The starting design was an antibody Fv modelled against a helix-turn-helix transcriptional regulator from Megasphaera. Residues are numbered sequentially along each chain.

Target: MTYSISQARKLRDKRQKDMADYLHIHVQTYRKIEKNPELATIKQAKMISEYLNMPYDNINFNFFNL

Starting design: VH: QVQLQESGPGLVKPSETLSLTCTVSGGSSSGSIYSYGWIRQPPGKGLEWIGSIFGSRNTYYNPSLKSRVTISVDTSKNQFSLKMNSMTAADTAVYYCARYDLEGSDIPIGSVSHTMAYWGQGTLVTVSS VL: QSALTQPPSVSGAPGQRVAISCTGSSALFGSHNGVHWYQQLPRTAPKLLIYGTSNRPSGVPDRFSGSQSGTSASLVITGLQPEDEADYFCQSVDRSLRTIVFGTGTKVTVL

The predicted pose of the binder on its target:
């Protein structure tokens, strides 16, 4: 099962601000990434996977941006 | 160093099914699952994308081929495969496998996730008619 | 069906500059699409040359450069060498059709 970034975050009970703080970015920048995951760098994507304790391939980062 | 090698028959009869396997070596799947694709090139002609598998399970196919193509992964053998039904003379080509995903920490995923970073040597498949 | 069009051939003498255009619909040149370039030497597999429009992977000489403007991308080879004689393909993604699209290919001849 592949989760959106938003779904993965909610499964771990994290706020968007919590994610932004971990990534050292503004919450508005994080919201853009959550809506369009291909805006994340590979480093940011790995940090999201790490922070949420969820395998990288279970989070949808780069499937044809719909 | 990552290496990809295509294997399968070089000759296929019209109407039969092509089955190719790509074996991936020299890489590590620890902490990462890669994306893969198949591309073909008729002799003396350009490159045609056949299909991709992104991550472990998301497949996408060239719409002109979709009805007769299947791509699958066997992670236990570090292999992925192509099956193509109903082969015709127009399908004679060199078939390449490729691994996507060029890692760069400061580059947006959208700029690199569909980049064919590593290619196999290619295998000629001839459809006799 | 989306297409990326390249000139069939370009040529230059050693040391000269050649440019290869890659043009197509606006869907292939959006801000979230990179244009990638592959070099295919005679009787060999393609090799990644430029990714994300203008980035060179390790081992690719700096005489190769890429750029994009509007619905056109360009690969430029400066200081043309005999070993640059090859076919060159651009590639992008049509995200609306969920397809990978290769350019028509350009043969570079070194005179």

The heavy chain's CDR-H3 lay along target residues E38 to K43. Heavy I109 packed into this stretch and, with heavy G110, formed backbone hydrogen bonds to it. Nearby, light R95 made a salt bridge with target E38, and light H32 rested on L39. Toward the target's C-terminus, F64 was surrounded by heavy F54, Y60 and H114 and light V93 and R98.

All structures and binding effects here are a model's predictions, presumably sensible but not measured. Each candidate was built on the best design so far, the template, and compared with it.

The first candidate, heavy F54M and S105W with light R98I, was predicted to be damaging. It gave no reliable pose, so its new contacts were unknown. Heavy F54 and light R98 had both flanked target F64, while heavy S105 had lain against K43, where tryptophan may have been hard to fit.

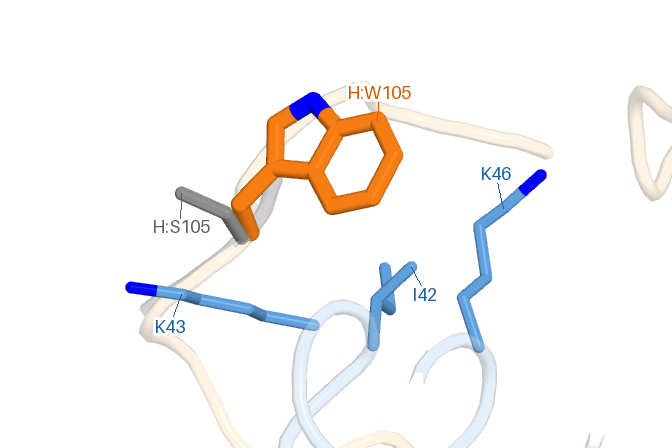
Heavy S105W near target I42, K43 and K46, with the old side chain gray, the new one orange and target residues blue. In every panel, a dashed line is a polar contact in that particular model; a bond that most other predictions lack is treated as absent in the text.

Heavy I33H and R57F with light V93Y were also predicted to be damaging, and the complex became uncertain. Heavy R57 had hydrogen-bonded to target M1 and T2, which a phenylalanine side chain cannot do. Tyrosine may also have crowded target F64, where light V93 had packed.

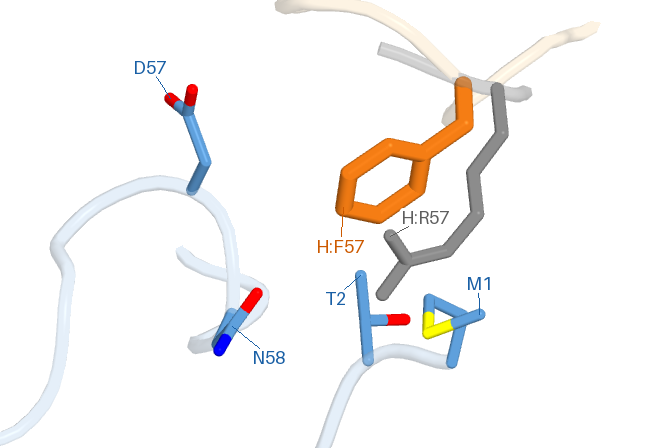
Heavy R57F with target M1, T2, D57 and N58.

For heavy N58Q, P108N and I109L, the prediction was damaging, with no trustworthy placement. Heavy I109 had packed against target E38, A40, T41, I42 and F61. Leucine is equally hydrophobic but branches differently, so shape may have mattered, though losing the neighboring proline could also have loosened the loop.

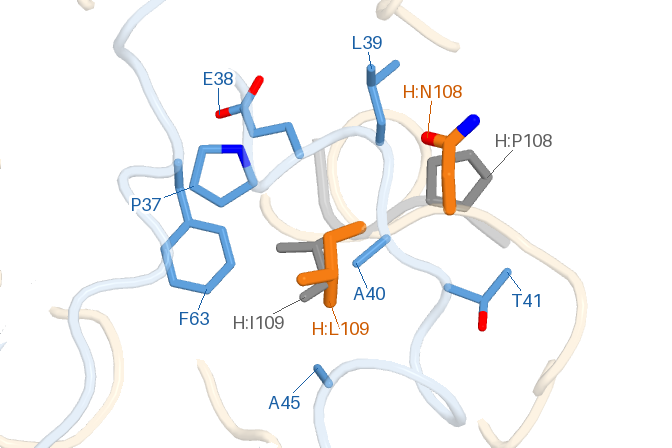
Heavy I109L and P108N beside target P37 to T41.

Combining heavy S105N and G110P with light R95L was predicted to be damaging and left the pose unresolved. Target E38 had held both the backbone of heavy G110 and the charge of light R95. Proline lacks a backbone NH and leucine is uncharged, so both links were plausibly lost.

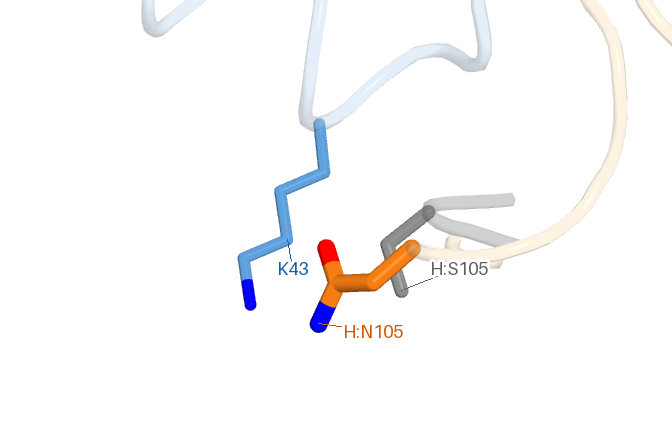
Heavy S105N beside target K43.

Next came heavy N58V, Y60W and I107T, predicted to be damaging. No dependable complex emerged. Of the replaced residues, only heavy Y60 had made substantial contact, with target F64, and the contacts did not identify a cause.

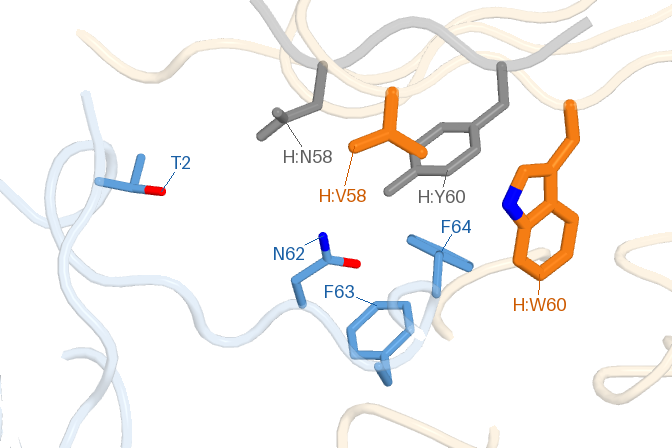
Heavy Y60W and N58V with target T2, N62, F63 and F64.

Heavy G55H and Y60R with light R98F were predicted to be tolerated, leaving the design about level. Heavy H55 hydrogen-bonded to target D57, which glycine had only grazed. Heavy R60 kept the packing on target F64 and bonded to its backbone, while light F98 exchanged L66 for F63 and retained F64. That ring apparently accepted different neighbors, but these edits were not kept.

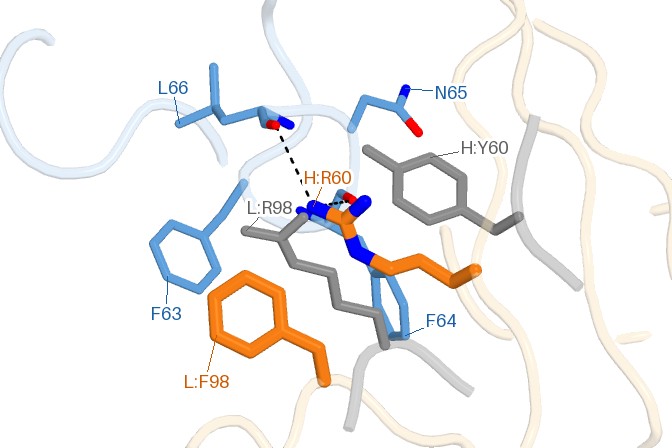
Heavy Y60R and light R98F with target F63 to L66.

A candidate carrying heavy D106Y and light R95H and R98L was predicted to be damaging, with no credible pose. Histidine is shorter than arginine and mostly neutral, so it probably replaced light R95's salt bridge with target E38 poorly. Light R98's packing on F64 and L66 was also at stake.

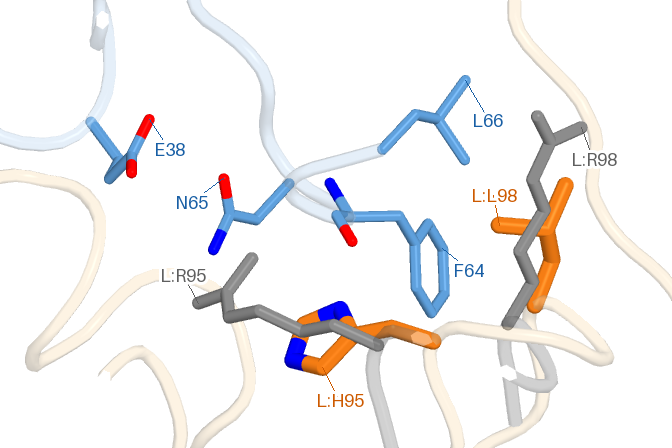
Light R95H and R98L with target E38, F64, N65 and L66.

The model predicted heavy I33G and I107Y with light H32A to be damaging and could not settle on a placement. Glycine removed the side chain resting on target D57, and tyrosine added bulk where heavy I107 had skimmed A40 to I42. Either might have contributed.

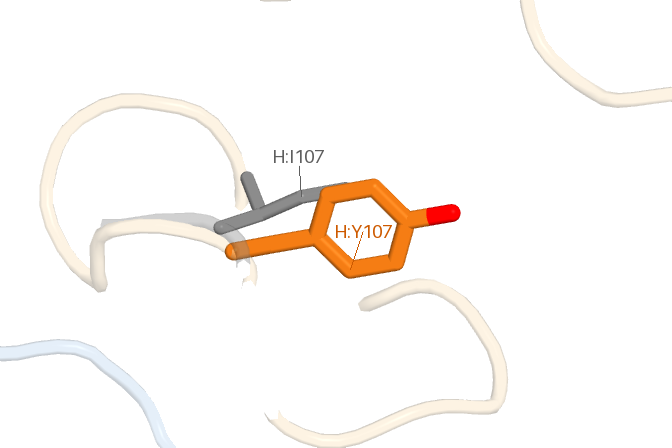
Heavy I107Y, with no target residue close enough to draw.

Heavy I107L and I109Y, together with light V93L, were predicted to be damaging. The pose was again indeterminate. Larger side chains had replaced heavy I109, against the target's E38 to I42 stretch, and light V93, against F64, suggesting limited room at one or both sites.

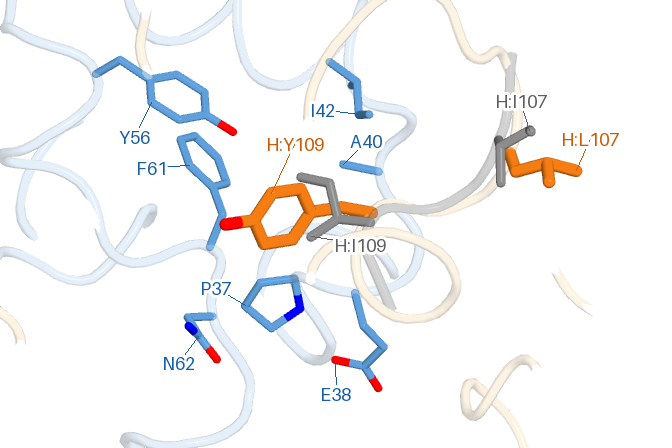
Heavy I109Y and I107L near target P37, E38, A40, I42, Y56 and F61.

With heavy I33F and I107V and light H32G, the edits were predicted to be tolerated, with little net change. Heavy F33 packed on target I42, Y56 and F63 instead of D57, a more natural setting for a hydrophobic group. Heavy V107 stayed peripheral, light G32 lost target L39, and heavy S105 lost its backbone bond to T41. Heavy N58 and P108 gained packing on F64 and L39, respectively. Gains and losses seemingly cancelled, and the template stood.

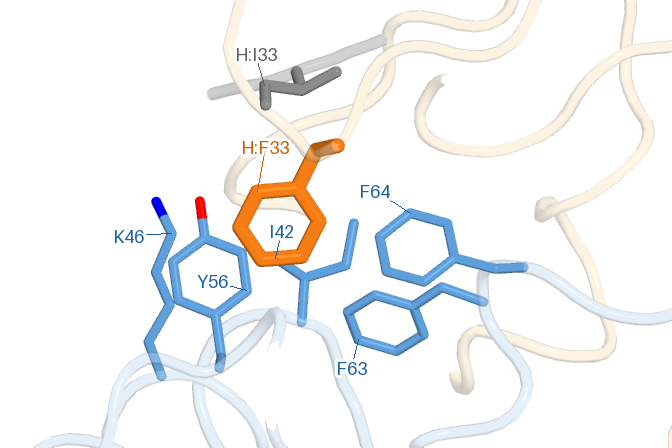
Heavy I33F with target I42, K46, Y56, F63 and F64, the old binder laid onto the new pose.

Heavy I33L and Y60T with light H32S were predicted to be advantageous. Heavy L33 left target D57 for I42, K46 and Y56, whose nonpolar surfaces likely suited it better. Light R98 gained a hydrogen bond to the backbone of target L66. The improvement came although heavy T60 lost F64, light S32 merely brushed E38 instead of packing on L39, and heavy S105 lost its T41 bond. This candidate became the template.

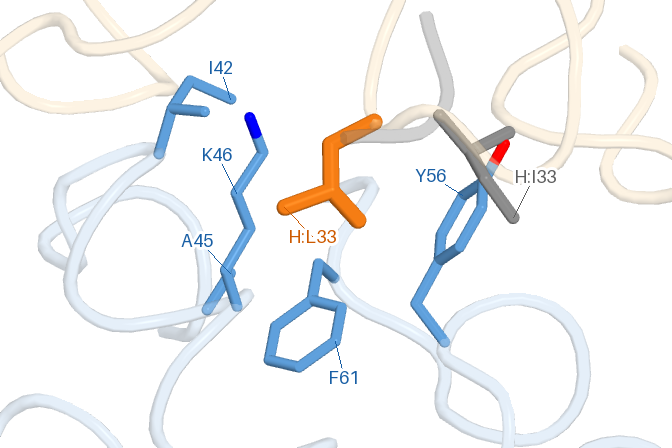
Heavy I33L with target I42, A45, K46, Y56 and F61, the old binder laid onto the new pose.

On that template, heavy S105D, I107V and P108I were predicted to be advantageous. All three positions had been making only glancing contact. Heavy D105 now formed a salt bridge with target K46 and bonded through its backbone to T41 and K43, placing an acid beside a lysine-bearing helix. Heavy V107 packed on I42 and paired with its backbone, and heavy I108 covered L39, although heavy I109 lost its backbone bond to E38. Valine had made no such contacts when tried earlier, so it probably depended on its surroundings. All three edits were carried forward.

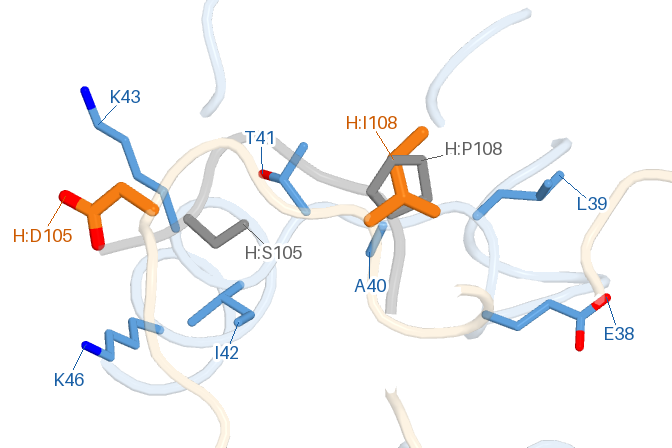
Heavy S105D and P108I along target E38 to K43 and K46.

Heavy G31S, D105S and I109H were predicted to be severely damaging, and no convincing pose remained. Serine gave up the charge paired with target K46, while histidine put a polar ring into heavy I109's packing site. Earlier templates had held a pose with heavy S105, which cast suspicion on the histidine without isolating it.

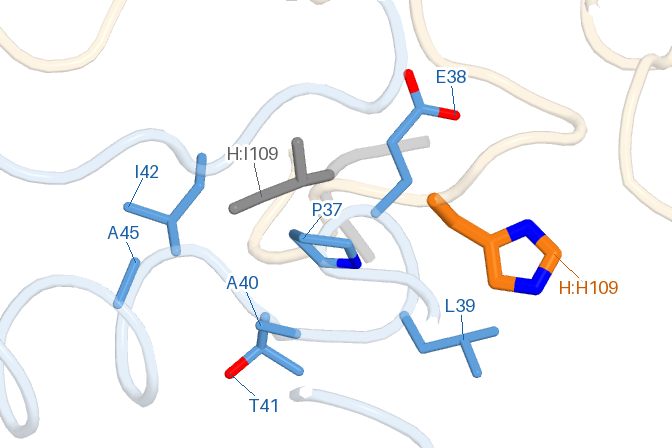
Heavy I109H with target P37 to I42 and A45.

Heavy Y34T and S113A with light I100L were predicted to be advantageous. Light L100 packed on target F64, which isoleucine had scarcely reached. Neither heavy T34 nor A113 made steady target contact, so any contribution was presumably indirect. Elsewhere, heavy N58 gained hydrogen bonds to target N60 and N65, and heavy H114 packed on E38. This became the new template.

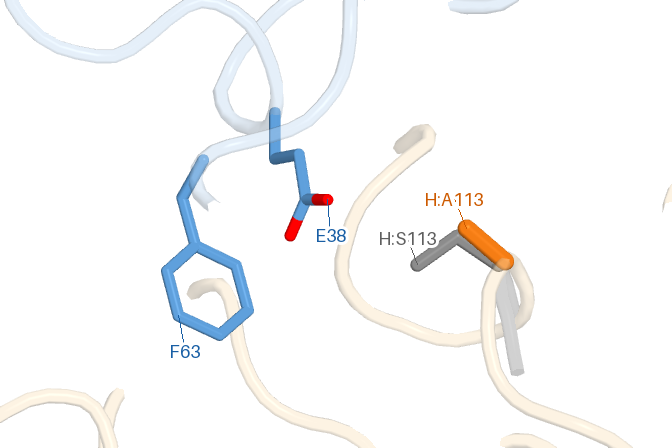
Heavy S113A near target E38 and F63.

For heavy F54I, R57G and N58S, the predicted effect was strongly damaging. In the template, heavy R57 had made a salt bridge with target D57 and a hydrogen bond to target N58; glycine made neither. Heavy S58 kept target N65 but lost N60, and heavy I54 packed on F64 rather than N62. Heavy W49, S56 and H114 also lost contacts with F64, D57 and E38, respectively, suggesting that the disruption spread. The template was retained.

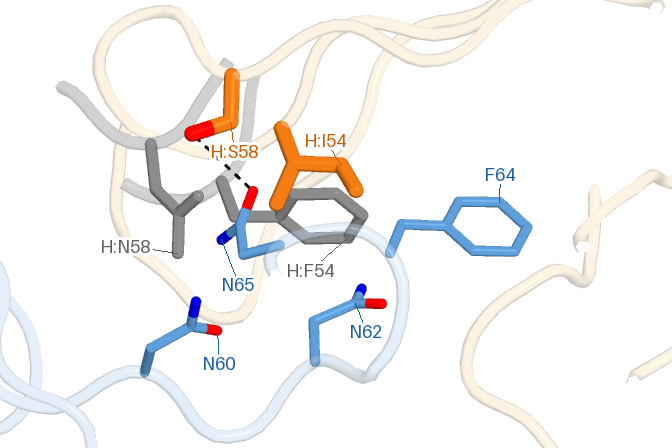
Heavy F54I and N58S with target N60, N62, F64 and N65.

Heavy R57I, N58G and D106F were likewise predicted to be severely damaging, leaving no reliable pose. Heavy D106 had been marginal, at target T41. The likelier cause was that isoleucine and glycine could not supply the polar side-chain bonds to target D57, N58, N60 and N65.

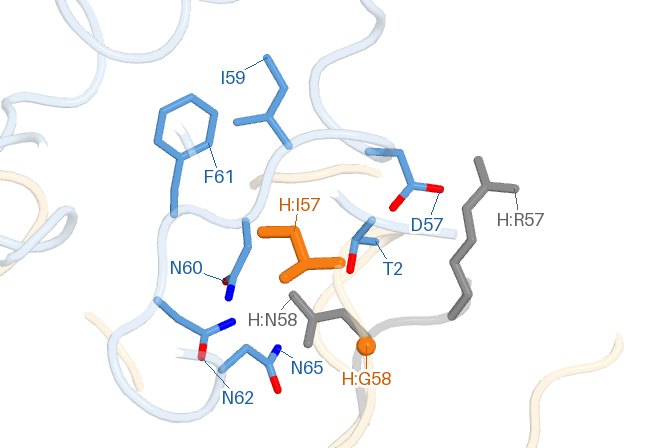
Heavy R57I and N58G near target D57, N60, N62 and N65, the variant laid onto the earlier design's pose.

The best design therefore carried heavy I33L, Y34T, Y60T, S105D, I107V, P108I and S113A, plus light H32S and I100L. It was predicted to be far better than the start, with moderate confidence in its interface.

Final design: VH: QVQLQESGPGLVKPSETLSLTCTVSGGSSSGSLTSYGWIRQPPGKGLEWIGSIFGSRNTTYNPSLKSRVTISVDTSKNQFSLKMNSMTAADTAVYYCARYDLEGDDVIIGSVAHTMAYWGQGTLVTVSS VL: QSALTQPPSVSGAPGQRVAISCTGSSALFGSSNGVHWYQQLPRTAPKLLIYGTSNRPSGVPDRFSGSQSGTSASLVITGLQPEDEADYFCQSVDRSLRTLVFGTGTKVTVL

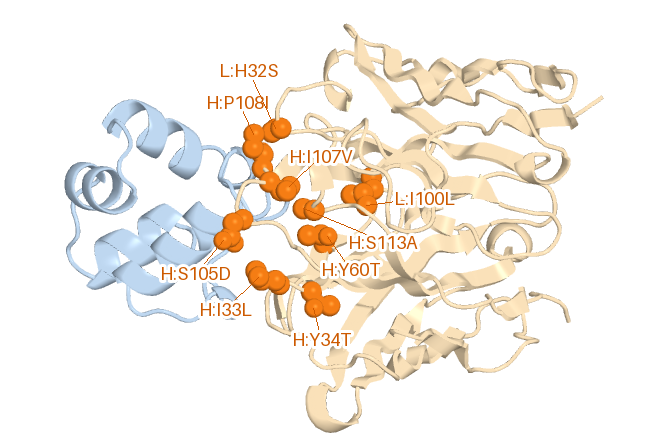
The final complex, with the target pale blue, the binder pale orange and side chains that differ from the start as orange spheres.

Against this target, the predictions favored a CDR-H3 that paired backbone to backbone along E38 to K43, with branched hydrophobic side chains at heavy 107 to 109 covering L39 and I42, and glycine at heavy 110. They favored complementary charges: heavy D105 for target K46, light R95 for E38 and heavy R57 for D57. Heavy N58 supplied hydrogen bonds to target N60 and N65. Heavy L33 suited target Y56, while F64 was enclosed by heavy W49, T60 and H114 and light V93, R98 and L100.

The predictions argued against replacing heavy I109 or F54, removing the arginines at heavy 57 or light 95, putting proline at heavy 110, or enlarging light V93. Because edits always came in groups, these cautions were patterns rather than isolated effects.